Student: The target is a globin domain-containing protein from Rhabditina: MDWHELTKEEKGLLLKAWSVIEPVKQNAACDIYEMIFNQCPEARKLFPRMKTGKRDKKNTEFIFQALRFMQVIESSVNAIDHLDSMDNILDNLGRRHGKLEVCGKFRSYYWSVFLECTIYQFRKYLEESKKFNHETTDDAIIIWRTLLKDVMRKIKNGYTADIAHRMSQLEVRIEDRKMSLPGVSADSAFDDEN

The starting minibinder is: NLKGFDIEGMTLEEFKEVLRKVFKNGPKEELEEQEGVFEIVFEDPELVKKVNKILKLVDSEKELKEILREIREEIKEVLRENQ

Tutor: All structures and outcomes here come from comparing computed models, not from measurements.

Student: What does the first step, V37->A + I67->V, do to the binder?

Tutor: It is predicted to be harmless, with no gain, so the parent sequence stays. Binder position 37 has no stable target contact either way, and the smaller valine at 67 still reaches target I174.

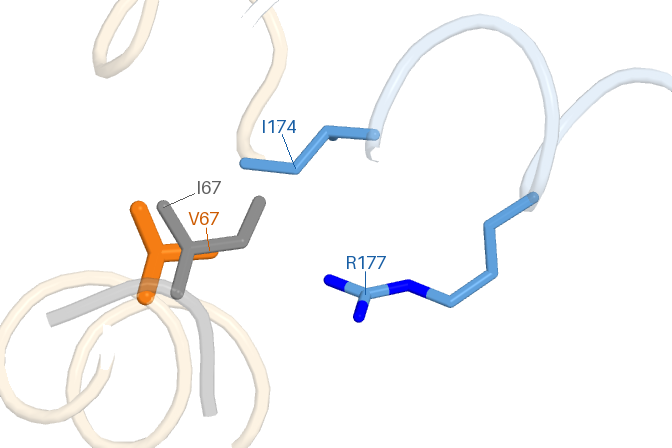
I67->V near target I174 and R177, with the old side chain gray, the new one orange and target residues blue. These views use one predicted model apiece and draw its polar contacts as dashes; some don't hold up in repeat predictions, and the text doesn't count them.

Student: And V37->I alone?

Tutor: Computed binding hardly moves, and the mutation is not kept. Neither valine nor isoleucine settles against the target in this design.

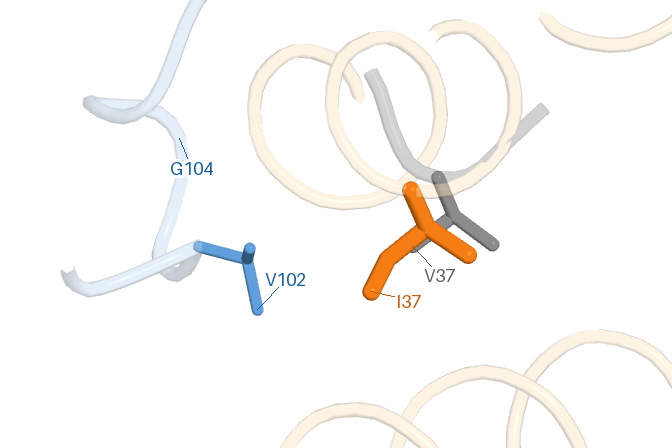
V37->I with target V102 and G104.

Student: What about G36->S + E74->T?

Tutor: The pair is predicted to be tolerated but is not adopted. Binder S36 makes no lasting contact. T74 still rests against target R166 and M167 but lacks glutamate's salt bridges to R166 and R173. Binder E77 now pairs with R166, which may compensate.

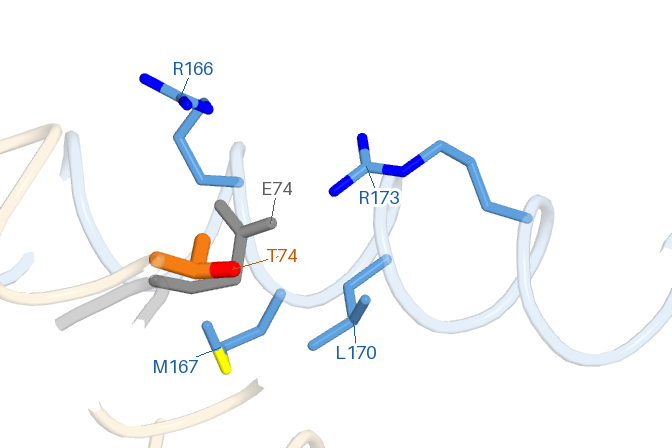
E74->T with target R166, M167, L170 and R173.

Student: How does V51->L + N82->D fare?

Tutor: Predicted binding is about the same, so the parent sequence stands. Binder L51 keeps target M167, while D82 lets go of target R95. Some neighboring contacts with target M167 and L170 also fade, at no evident net cost.

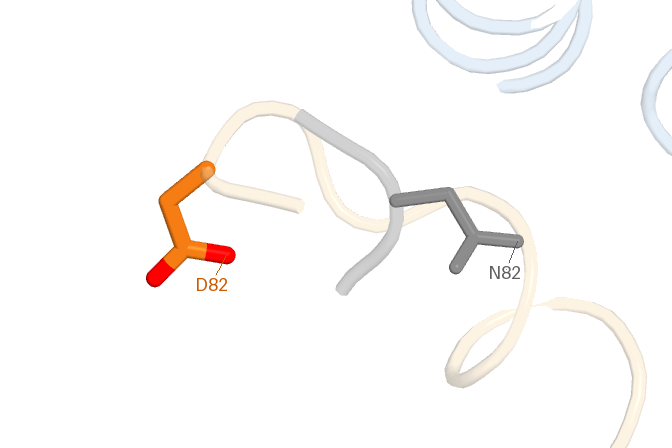
N82->D, with the old binder laid onto the new pose.

Student: And L57->M?

Tutor: It is predicted to be neutral and is left behind. Methionine keeps leucine's contacts with target I174 and E175 and the backbone hydrogen bond to K178. It also leans on E171 and K178, without apparent benefit.

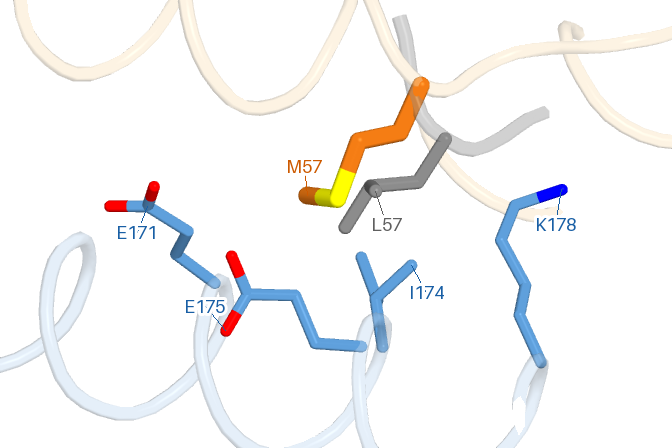
L57->M with target E171, I174, E175 and K178.

Student: What happens with D44->E + L47->E + E77->D?

Tutor: That is predicted to be severely damaging and is discarded. The binder can no longer be placed reliably, so its new contacts are unknown. Binder L47 sits against target T160, I163 and A164 in the parent sequence. A charge on that largely nonpolar patch is a plausible cause, though this step cannot separate the mutations.

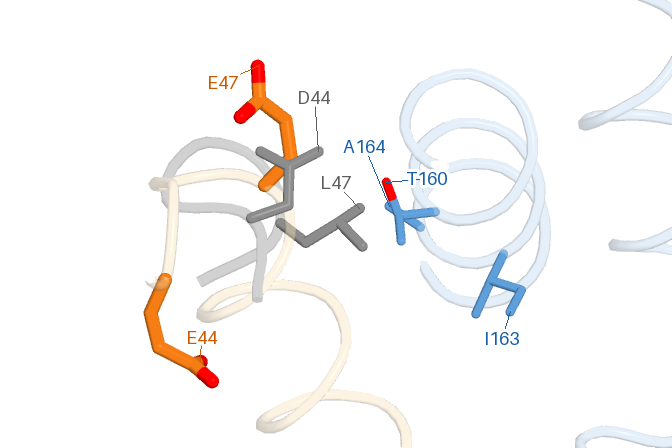
L47->E + D44->E with target T160, I163 and A164.

Student: What about E39->L + I75->E + N82->D?

Tutor: Predicted binding is weaker, so these are dropped. Binder position 39 loses its salt bridge to target R107, and 82 leaves target R95 and only grazes R96. Position 75 trades nonpolar contact with target I163 for a salt bridge to R166, and the binder shifts. Any of these could contribute.

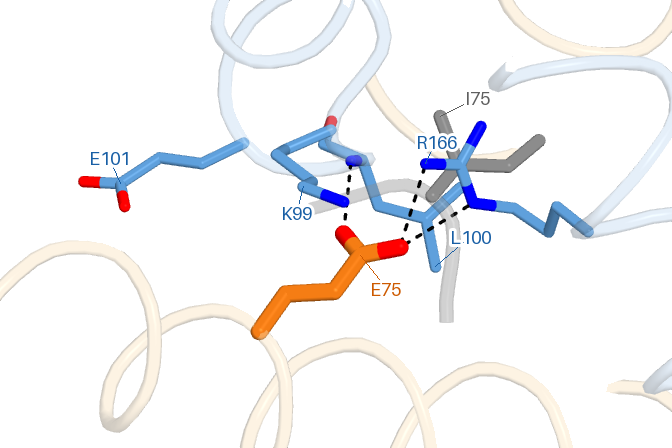
I75->E with target K99, L100, E101 and R166, the old binder laid onto the new pose.

Student: And I40->L?

Tutor: Computed binding goes up, and this becomes the parent sequence. The side chain moves from target F106 to Y159. Binder V37 now meets target V102, and binder E39 hydrogen-bonds to the backbone of target S108, though it also nears the like-charged E101. Leucine matches isoleucine in size, so its different branching probably fits better.

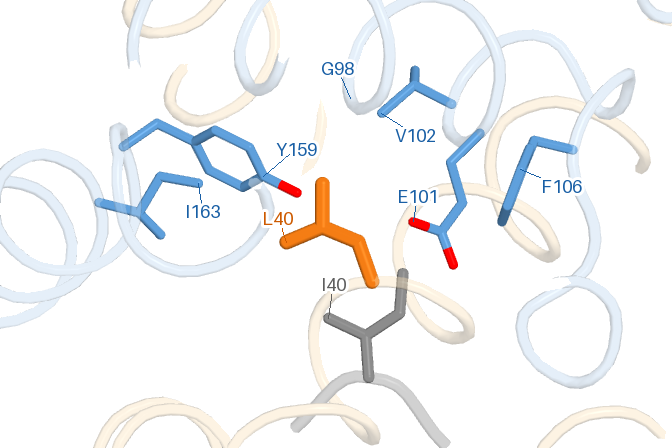
I40->L with target E101, V102, F106 and Y159.

Student: What does L47->S + E81->A do?

Tutor: This is expected to be a much weaker binder and is rejected. Small, polar serine only brushes target T160, I163 and A164, and the pose moves. Binder position 81 has no persistent contact before or after, so losing leucine is the likelier cause.

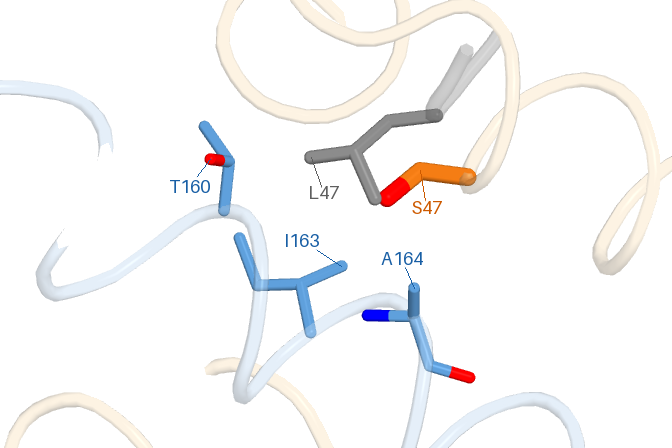
L47->S with target T160, I163 and A164.

Student: How about V37->I + L79->F?

Tutor: The pair is predicted to be helpful, and both enter the parent sequence. Binder I37 stays against target V102. At 79, leucine touches target G98, K99 and Y159, whereas phenylalanine also reaches R95, V102 and I163. The broad ring plausibly fills this site better, although its effect is not isolated from that of I37.

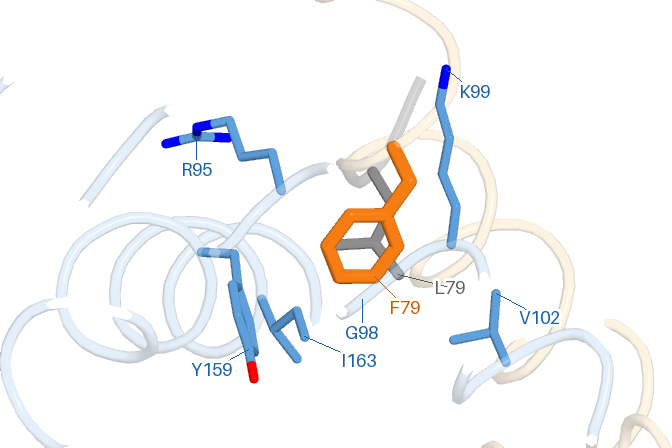
L79->F with target R95, G98, K99, V102, Y159 and I163.

Student: And D44->N?

Tutor: Computed binding goes down, so the binder keeps D44. Both side chains lie against target T160. Elsewhere, binder N82 loses target R95, but binder E39 also escapes the like charge of target E101. The contacts do not clearly explain the decline.

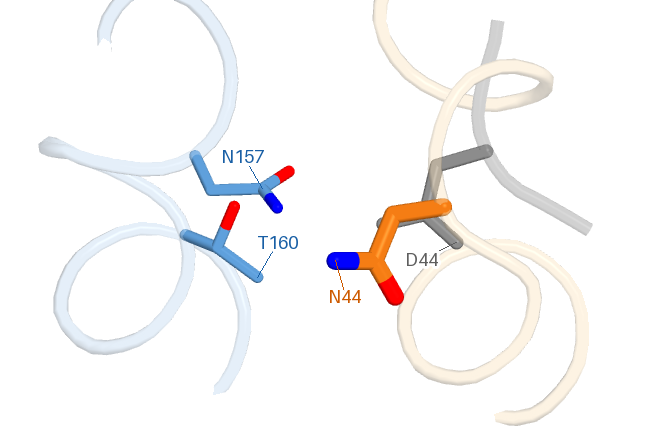
D44->N with target N157 and T160.

Student: What does L47->E do by itself?

Tutor: It is predicted to be very harmful, and L47 stays. Glutamate still touches target I163 but loses T160 and A164 and lies near the negative D162. The binder shifts, and its I37 leaves target V102. This mutation alone suffices for a large loss, suggesting that the patch needs a nonpolar partner.

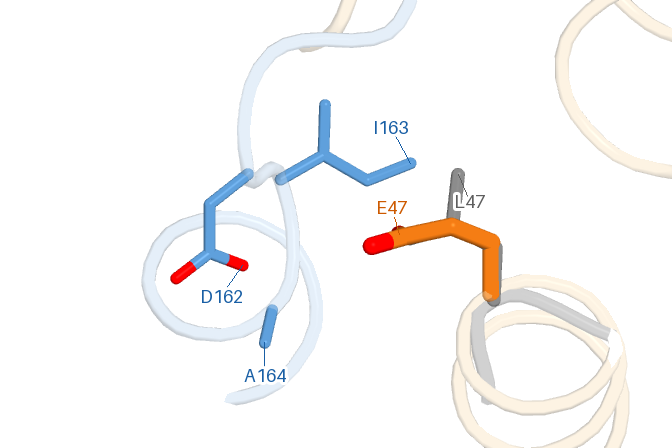
L47->E with target D162, I163 and A164, the old binder laid onto the new pose.

Student: What about D6->E + E70->K + F79->L?

Tutor: Predicted binding is far weaker, so none is retained. Binder position 6 makes no regular contact, K70 gives up the salt bridge to target R177, and L79 holds only target Y159 in a shifted pose. Losing the ring may matter, but the charge reversal comes with it.

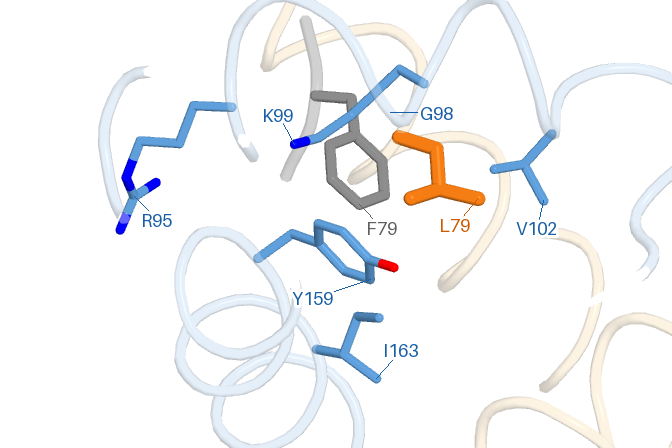
F79->L with target R95, G98, K99, V102, Y159 and I163.

Student: And E39->T + E70->K + E77->K?

Tutor: Together they are predicted to be advantageous, and all join the parent sequence. Threonine removes a negative charge beside target E101, while giving up bonds to target R107 and S108. Binder K16 also no longer lies near the like-charged R107. Less repulsion there may help. Yet binder K70 and K77 now face positive target R177 and R166, respectively, so the contacts explain the gain only partly.

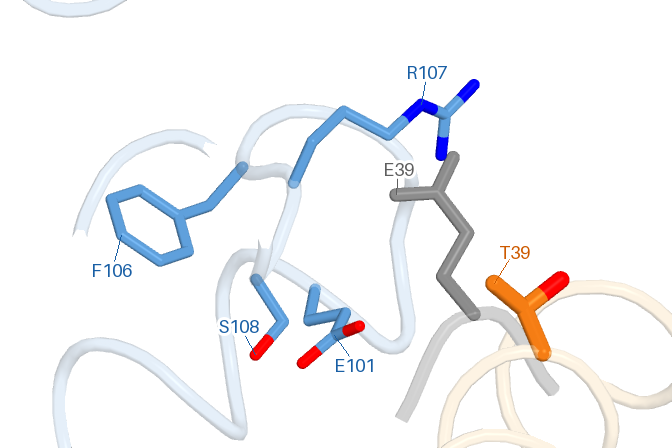
E39->T with target E101, F106, R107 and S108.

Student: How does N1->Y + G36->M + K62->I turn out?

Tutor: Computed binding goes down sharply, and the parent sequence is unchanged. Binder positions 1 and 62 have no consistent target contact. G36 skims target E101 and V102, whereas methionine meets G104, and binder V78 loses its backbone hydrogen bond to target R95. Since serine at 36 appears tolerated earlier, bulk may be the trouble, but the cause is uncertain.

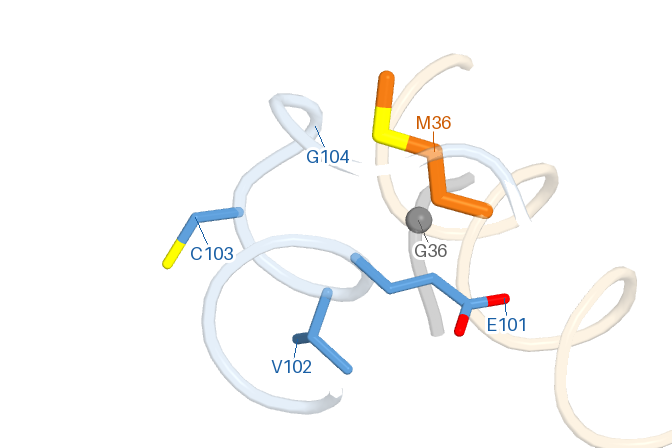
G36->M with target E101, V102, C103 and G104.

Student: What about D44->E + F79->M + Q83->N?

Tutor: The combination is predicted to be harmful and is set aside. Binder E44 gains a salt bridge to target K156, but M79 lacks the ring's contacts with target R95, V102 and I163, and binder N83 loses R95 too. Those losses may outweigh the new charge pair.

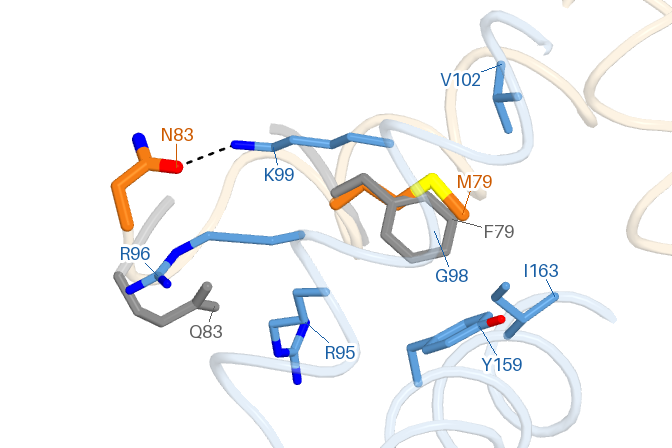
F79->M + Q83->N with target R95, G98, K99, V102, Y159 and I163.

Student: And E66->W + V78->K?

Tutor: That is expected to be a far weaker binder and is not carried forward. Binder W66 finds target I174, F190 and E193, while K78 forms a salt bridge with target D162 but leaves I163 and approaches the positive R166. The binder moves, and its L47 loses target T160. The new contacts seem to come at the expense of the existing fit.

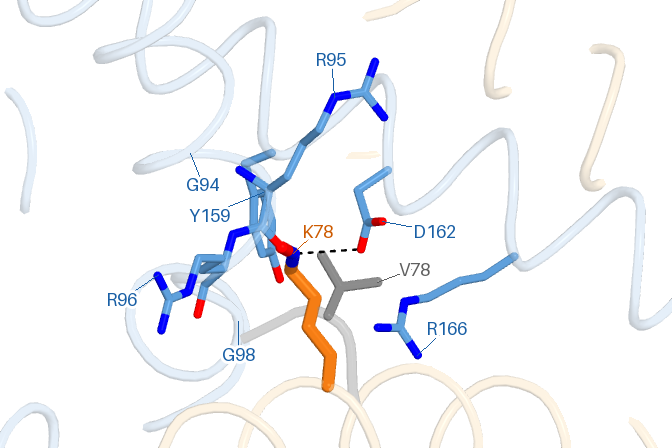
V78->K with target R95, G98, Y159, D162 and R166, the old binder laid onto the new pose.

Student: What happens with I37->V + K77->E + F79->L?

Tutor: Predicted binding is much weaker, so these reversals are rejected. Binder V37 loses target V102, and L79 keeps only target Y159 as the pose changes. Removing the like charge beside target R166 does not rescue it. This again suggests that F79, perhaps with I37, helps seat the binder.

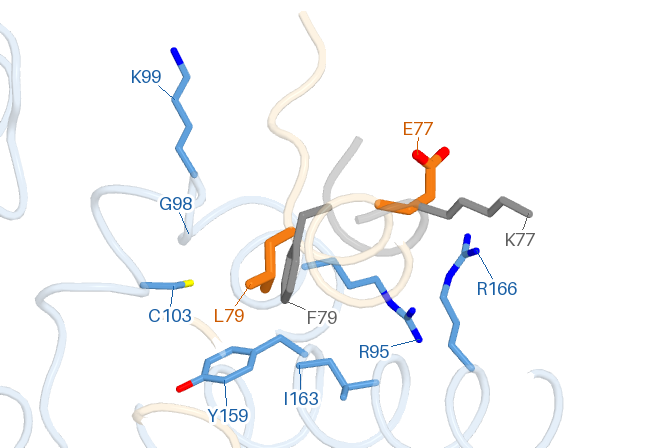
F79->L + K77->E with target R95, G98, K99, Y159, I163 and R166.

Student: Which design comes out best overall?

Tutor: The one carrying V37->I + E39->T + I40->L + E70->K + E77->K + L79->F. Its predicted binding is far stronger than at the start, with a confidently modelled interface.

Its sequence is: NLKGFDIEGMTLEEFKEVLRKVFKNGPKEELEEQEGIFTLVFEDPELVKKVNKILKLVDSEKELKEILRKIREEIKKVFRENQ

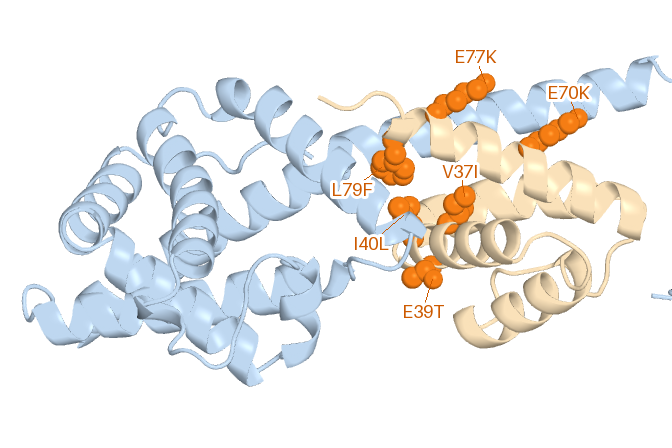
The whole final complex, target pale blue and binder pale orange, with side chains that differ from the start as orange spheres.

Student: So what does this target want from a binder?

Tutor: The predictions favor a nonpolar face along the target's helices. On the binder's third helix, L47 covers target T160, I163 and A164, and V51, I54 and L57 continue along target M167, L170 and I174. On the fourth, they favor compact V78 and aromatic F79 near target Y159 and I163, with I75 alongside. On the second, L40 meets target Y159 and I37 meets target V102. Acidic binder residues border this face, with D59 and E63 pairing with target K178, and E74 with target R166 and R173.

The clearest things to avoid in the binder are glutamate at 47 and asparagine at 44. Combined mutations argue, less certainly, against serine at 47, charges at 75 or 78, bulk at 36 and losing the ring at 79. Overall, the predictions favor preserving the nonpolar fit over adding salt bridges that disturb it.